The target is oxidized purine nucleoside triphosphate hydrolase.

Target sequence: MNNPTSLADIDWDNWQPTTHATLLFVIQDGKILLIRKKRGLGMGKINGPGGKLDPGETLEQCASRELQEELLITPGALTYHGDNLFQFVDGLAMHVHIYTTNEYTGTPTETDEAEPLWFDLDKIPYEEMWEDDYLWIPMMLEGKDFTGRFLFDNSKMLDYALEEKVRKDHMRKENL

Starting minibinder: QDLLEEMLEALEEAIAYLYKARKAVKKYQAIFGDDPLSKEIYKMLKEMIEALQSLYMRIWMRAQQ

Folding the sequences together gives this model.
């Protein structure tokens, strides 16, 4: 990718991710469970629990495994809210799928990967998160499905497009 | 690549300690109020964290090549 500066510089019709990932937000009693990320892409930022798909996993298996690994909790039923396509100027291309759950078992526990942090839904600390999060997290909280396309240079969002989608079953796309 | 990973691990620790310091400033402010010095210290710590996160990301991106 030769230093794109806007979404128009990217061939979204033929876009191919280098990485598939999930985010899984626990939302319960008017609060959302986030993490301070302790290593990897976005280290030090506040983010949703999540990570890269392992070989052979479904998206829901990935979301559940990452929550278990990062915070030592097991989610109940998952709700899908959409996907975000992240293109970085240096070539990283991440396809991220967004889930919520309102139930879990265990006690959120700090690990080597993440520190658990609870926030009231009206106090989400967007200034400590990736610059795109304030755009789509409110849609997720309203129960809307969406697709976002984002261009980043390092931690700086250069351009974006975000659209609401009609909700659909993901049976035909359950495995990537 | 092993040396890039060593740099990343060191930066992870540095950033973690800066957050620990920032948390201590917030504890101080909760007890004694937001005086001008504590506000300046918090601002400086935030700027240091942001600078190190930017550096960390640049190294991390290189390690993926």
């Amino acid at each position: 990718m030769n230093n794109p500066t806007s979404l128009a510089d990217i061939d979204w019709d033929n876009w191919q991710p280098t990485t598939h990932a999930t985010l899984l937000f626990v939302i319960q009693d008017g609060k959302i469970l986030l993490i301070r990320k302790k290593r990897g892409l976005g280290m030090g930022k506040i983010n949703g629990p999540g990570g890269k798909l392992d070989p052979g996993e479904t998206l829901e298996q990935c979301a559940s495994r990452e929550l278990q690994e990062e915070l030592l909790i097991t989610p109940g039923a998952l709700t899908y809210h959409g996907d975000n396509l992240f293109q970085f100027v240096d070539g990283l291309a991440m396809h991220v799928h967004i889930y919520t759950t309102n139930e879990y078992t265990g006690t959120p526990t700090e690990t080597d990967e993440a520190e658990p942090l609870w926030f009231d839904l009206d106090k989400i600390p967007y200034e400590e998160m990736w610059e795109d999060d304030y755009l789509w997290i409110p849609m997720m909280l309203e129960g809307k499905d969406f697709t976002g396309r984002f261009l980043f240079d390092n931690s700086k969002m250069l351009d974006y497009a975000l659209e609401e989608k009609v909700r659909k079953d993901h049976m035909r796309k359950e495995n990537l | 690549q092993d040396l890039l990973e060593e740099m990343l691990e060191a930066l992870e620790e540095a950033i973690a300690y800066l957050y620990k310091a920032r948390k201590a400033v917030k504890k101080y402010q909760a007890i004694f109020g937001d005086d001008p010095l504590s506000k300046e210290i918090y601002k400086m710590l935030k700027e240091m964290i942001e600078a190190l996160q930017s550096l960390y990301m640049r190294i991390w991106m290189r390690a993926q090549q």

All structures and binding effects here are computed by a model, and none has been measured.

## Step 1: E12K/S54V

The binder's E12, in helix 1, rests against target R39 and M43, while S54, in helix 2, grazes target N154. With both replaced, predicted binding is far weaker, and the starting design stays. The model cannot place this variant reliably. A lysine near R39 may be repelled, but the replacements cannot be judged separately.

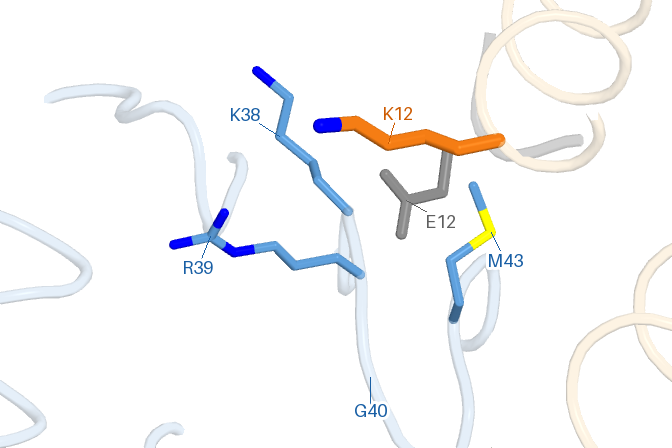
E12K near target K38, R39, G40 and M43, with the old side chain in gray, the new one in orange and target residues in blue. Each close-up shows one of several predicted models, with close polar atoms joined by dashes; only those that persist from model to model count as bonds in the text.

## Step 2: Q53M/M61A

In helix 2, Q53 lies against target G44, and M61 against target F88, D90 and L92. The variant is predicted to bind worse and is dropped. Its position on the target is uncertain. Alanine may leave the hydrophobic F88 and L92 uncovered, though Q53M could also contribute.

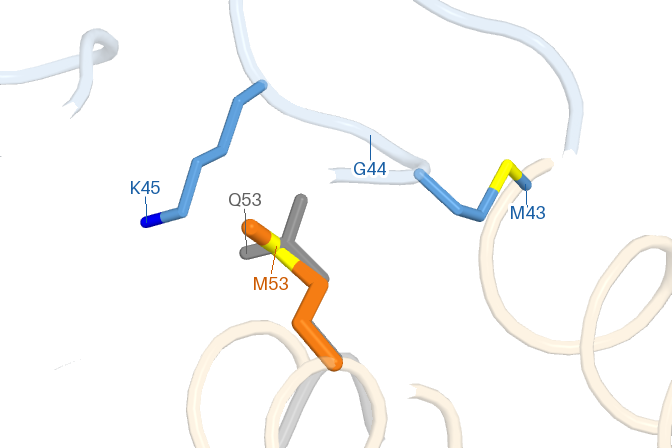
Q53M beside target M43, G44 and K45.

## Step 3: R58K

R58, in helix 2, only brushes target N154. The replacement leaves predicted binding about the same, so arginine stays. Lysine keeps both the charge and the faint contact.

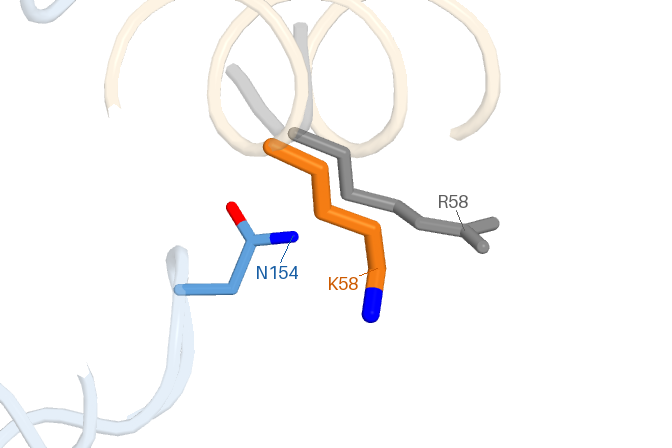
R58K with target N154.

## Step 4: Y56H

Y56, in helix 2, hydrogen-bonds to the backbone of target G40 and leans on G40 and M43. The score hardly moves, and tyrosine is retained. Histidine keeps only the packing against G40, which suggests that the other contacts are dispensable here.

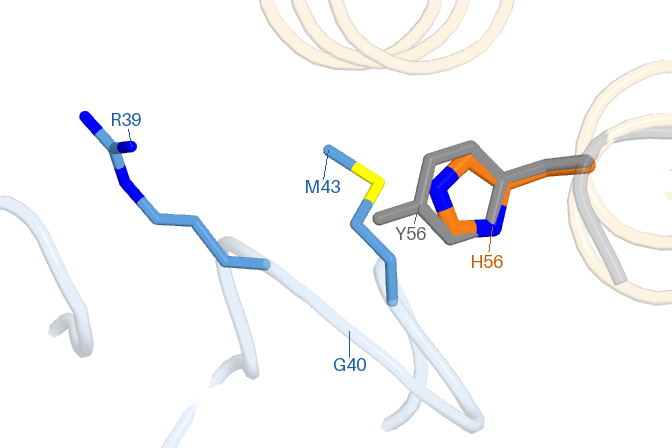
Y56H near target R39, G40 and M43.

## Step 5: W60V

The binder's W60, in helix 2, covers the target loop at G40 and L41. Valine is predicted to diminish binding and is not kept. No dependable binding geometry emerges. A short side chain probably cannot replace the broad surface that tryptophan lays over this loop.

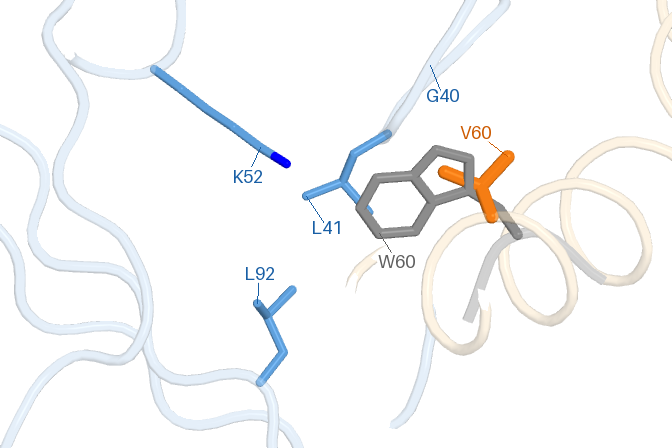
W60V with target G40, L41, K52 and L92.

## Step 6: M57L

M57, in helix 2, sits among target L41, F88, W130 and N154. Leucine is predicted to bind better and is carried forward. It touches only W130 and N154, so added contact does not explain the gain. Perhaps a compact, less flexible hydrophobic side chain settles into this site at lower cost.

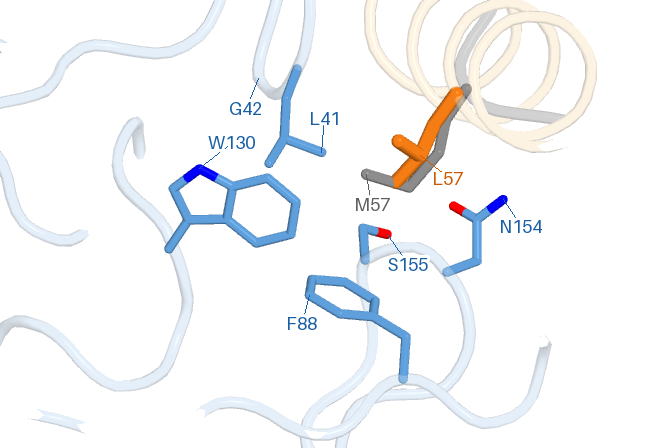
M57L among target L41, F88, W130, N154 and S155.

## Step 7: I15F

I15, in helix 1, contacts target M43 alone. Predicted binding is far stronger with phenylalanine, which joins L57 in the best design so far. The ring spans target R36, M43 and G44, plausibly filling space that isoleucine leaves open.

Nearby, the binder's Y19 trades its contacts with target G44 for a hydrogen bond to target E115. The binder's E12 leaves M43, and its L57 reaches target S155.

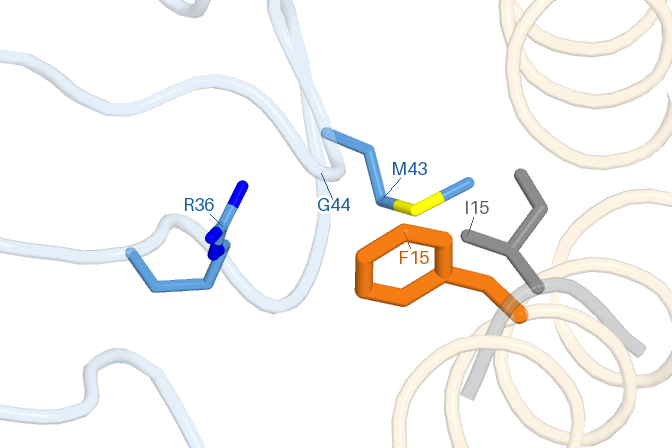
I15F against target R36, M43 and G44.

## Step 8: Q53V

In the best design so far, Q53 touches target G44 and hydrogen-bonds to the backbone of M43 and G44. Predicted binding is essentially unchanged, and glutamine stays. Valine lies against target G44 and K45, while the binder's K23 forms a salt bridge with target E115. These gains may offset the lost hydrogen bonds.

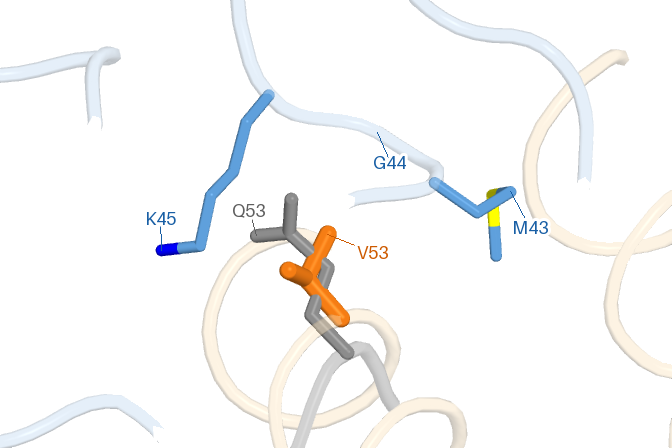
Q53V next to target M43, G44 and K45.

## Step 9: F15L/M61R

The binder's F15 spans target R36, M43 and G44, and its M61 meets target F88, D90 and L92. The pair is far inferior by the score and is discarded. Leucine reaches only M43, and the binder's Y19 swings from target E115 back to G44. Arginine forms a salt bridge with D90 and keeps L92, but loses F88. The lost packing at either position could outweigh the new charge pair.

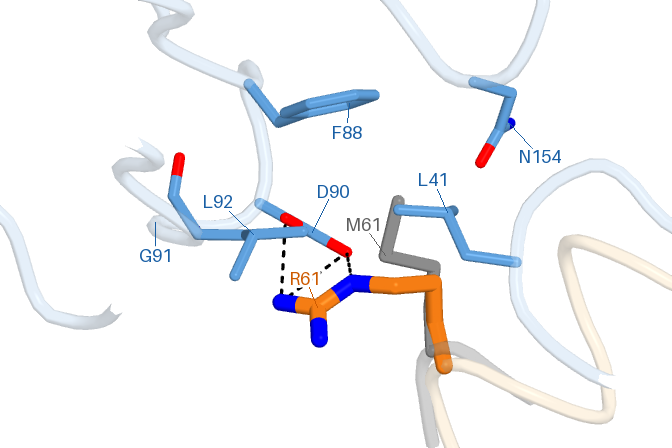
M61R near target F88, D90, L92 and N154.

## Step 10: R58M/Q65D

The binder's R58 and its C-terminal Q65 make only glancing contact, with target N154 and D90 respectively. Replacing them has no clear effect on predicted binding, and neither change is kept. Methionine still skims N154, and aspartate has no lasting partner. Both positions seem peripheral.

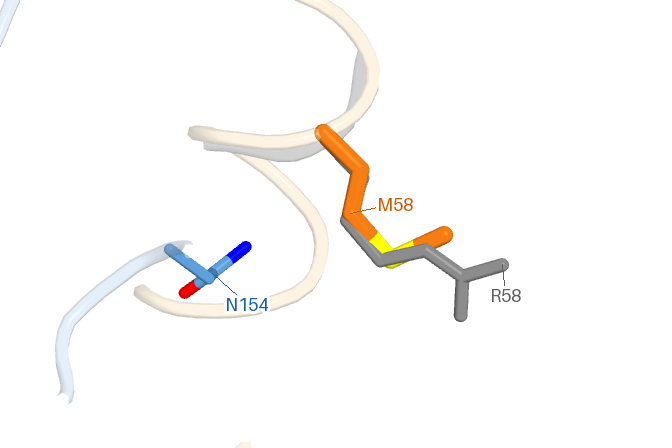
R58M alongside target N154.

## Step 11: E12K/F15V

In helix 1, E12 rests on target R39, and F15 on target R36, M43 and G44. This variant is predicted to bind far worse and is set aside. Lysine touches target K38 and M43 but brings positive charge close to R39. Valine holds only M43, and the binder's Y19 again leaves target E115. Repulsion and the missing ring are both plausible causes.

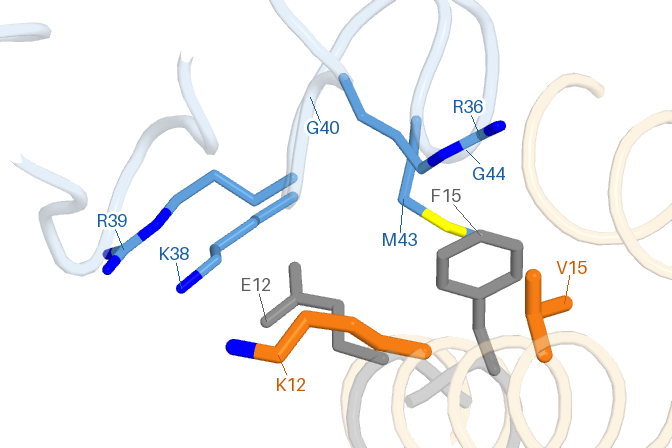
E12K and F15V with target R36, K38, R39, M43 and G44.

## Step 12: M61N

The binder's M61 lies across target F88, D90 and L92. Predicted binding is weaker with asparagine, so methionine remains. Asparagine hydrogen-bonds to D90 but loses F88 and L92. This lone replacement suggests that hydrophobic coverage is worth more here than a polar bond to D90, consistent with the variants carrying alanine or arginine.

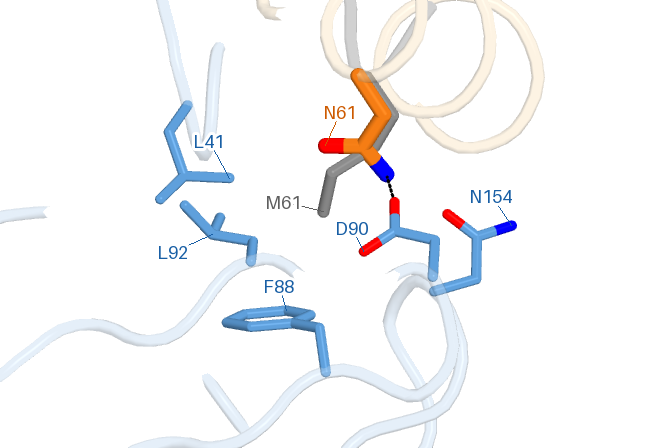
M61N near target F88, D90 and L92.

## Step 13: R58K

R58 still just skirts target N154, now in a binder carrying F15 and L57. The score is about level, and the replacement is not adopted. Lysine makes the same marginal contact.

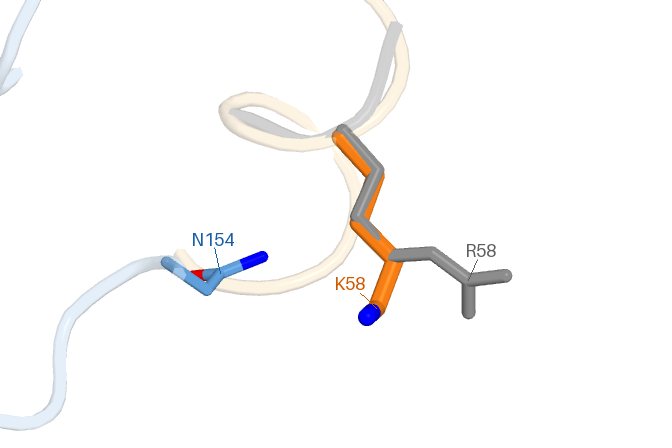
R58K beside target N154.

## Step 14: Q53S/S54D

In helix 2, Q53 hydrogen-bonds to the backbone of target M43 and G44, while S54 has no stable partner. Together the replacements are predicted to boost binding, and both enter the best design so far. Serine keeps the bond to M43, and aspartate adds one to target S155.

The binder's K23 and K46 also form salt bridges with target E115 and E127 respectively, although its Y19 loses a hydrogen bond to target R36. The new polar contacts may account for the gain, but neither replacement can be credited alone.

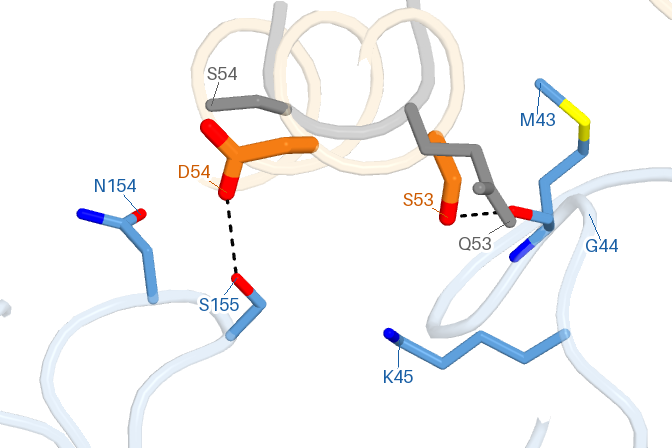
Q53S and S54D with target M43, G44, K45, N154 and S155.

## Step 15: R58K

With D54 now a helical turn away, the binder's R58 remains at the fringe of target N154. Lysine makes no appreciable difference to predicted binding, and arginine stays. The contact is as slight as before.

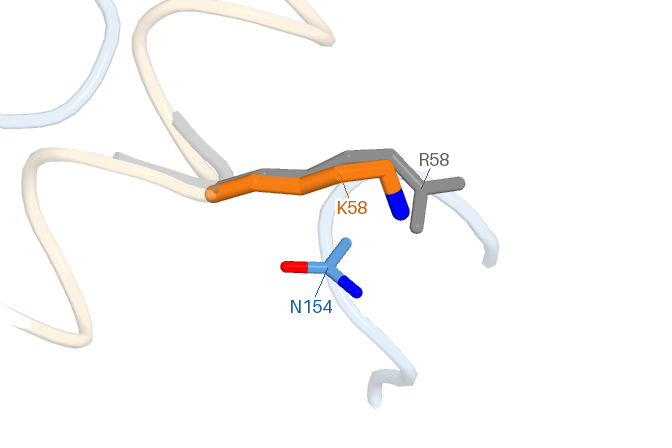
R58K close to target N154.

## Step 16: F15I

This replacement restores the starting residue where the binder's F15 covers target R36, M43 and G44. It is predicted to diminish binding sharply, so phenylalanine is retained. Isoleucine touches only M43, and the binder's Y19 returns from target E115 to G44. Leucine and valine showed the same pattern, suggesting that this site needs the reach and flat face of a ring.

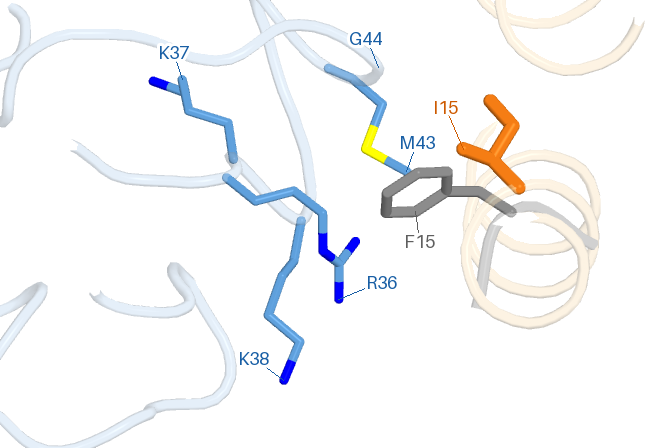
F15I near target R36, M43 and G44.

## Step 17: I49V/L57F

In helix 2, I49 grazes target G44, and L57 nestles against target W130, N154 and S155. The variant is inferior by the score and is dropped. Valine remains marginal. Phenylalanine keeps N154 but exchanges W130 and S155 for target L41 and F88, while the binder's M61 loses F88. The ring may crowd its neighbor, though an effect of I49V cannot be excluded.

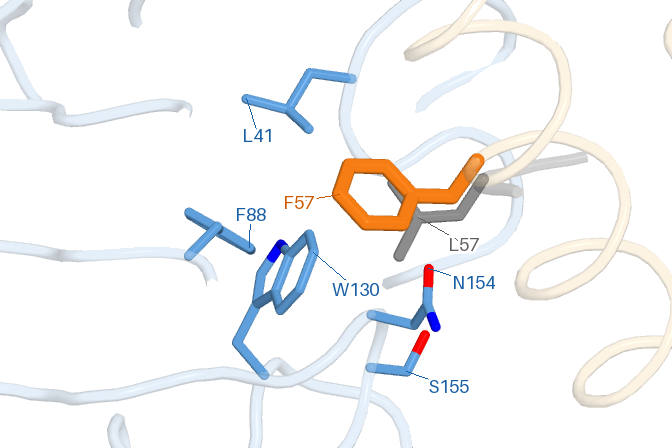
L57F among target L41, F88, W130, N154 and S155.

## Step 18: L57E

The binder's L57 contacts target W130, N154 and S155. With glutamate, predicted binding is weaker, and leucine stays. Glutamate still touches W130 and hydrogen-bonds to S155, including its backbone, but the binder's D54 loses its own bond to S155. The two acids may compete, and a charge is probably costly in this partly hydrophobic site.

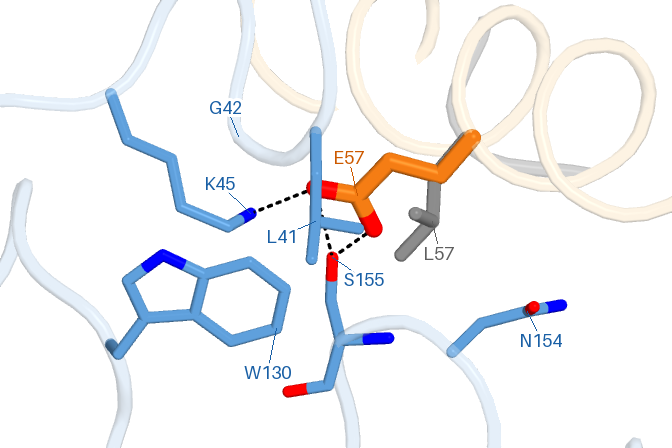
L57E near target W130, N154 and S155.

## The resulting design

The best design overall comes from step 14 and carries I15F/Q53S/S54D/M57L. It is predicted to bind far better than the starting design, with a confidently modelled interface.

Final sequence: QDLLEEMLEALEEAFAYLYKARKAVKKYQAIFGDDPLSKEIYKMLKEMIEALSDLYLRIWMRAQQ

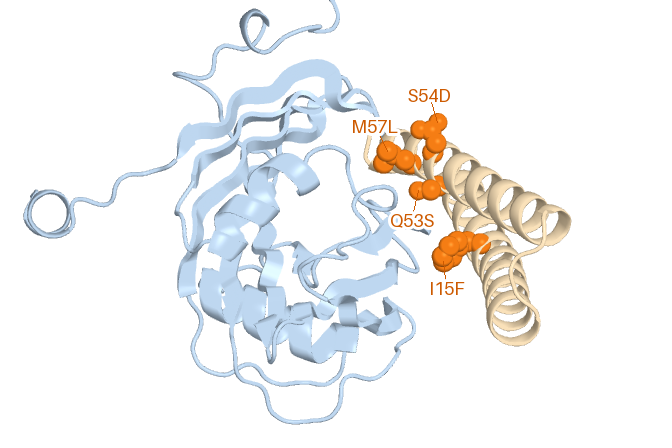
The final complex, with the target in pale blue, the binder in pale orange and side chains that differ from the start as orange spheres.

## What this target wants

Above all, the predictions favor an aromatic ring at binder position 15, lying across target R36, M43 and G44. Every variant that replaces it with an aliphatic residue is predicted to bind far worse. Along helix 2, they favor compact, hydrophobic leucine at 57 against target W130, bulky tryptophan at 60 over target G40 and L41, and methionine at 61 on target F88 and L92.

Polar contacts surround this core. Serine at 53 and aspartate at 54 are favored as a pair, bonding to the target's M43 backbone and S155. The binder's Y19 and K23 engage target E115, and its R22 and K46 pair with target E128 and E127, though these positions were never varied. Position 58 is tolerant, as are 56 and 65 for the replacements tried.

The predictions argue against shrinking 15 or 60, and against trading hydrophobic packing at 57 or 61 for polar bonds. Lysine at 12, near target R39, and phenylalanine at 57 also look unfavorable, although each was tried only alongside another replacement.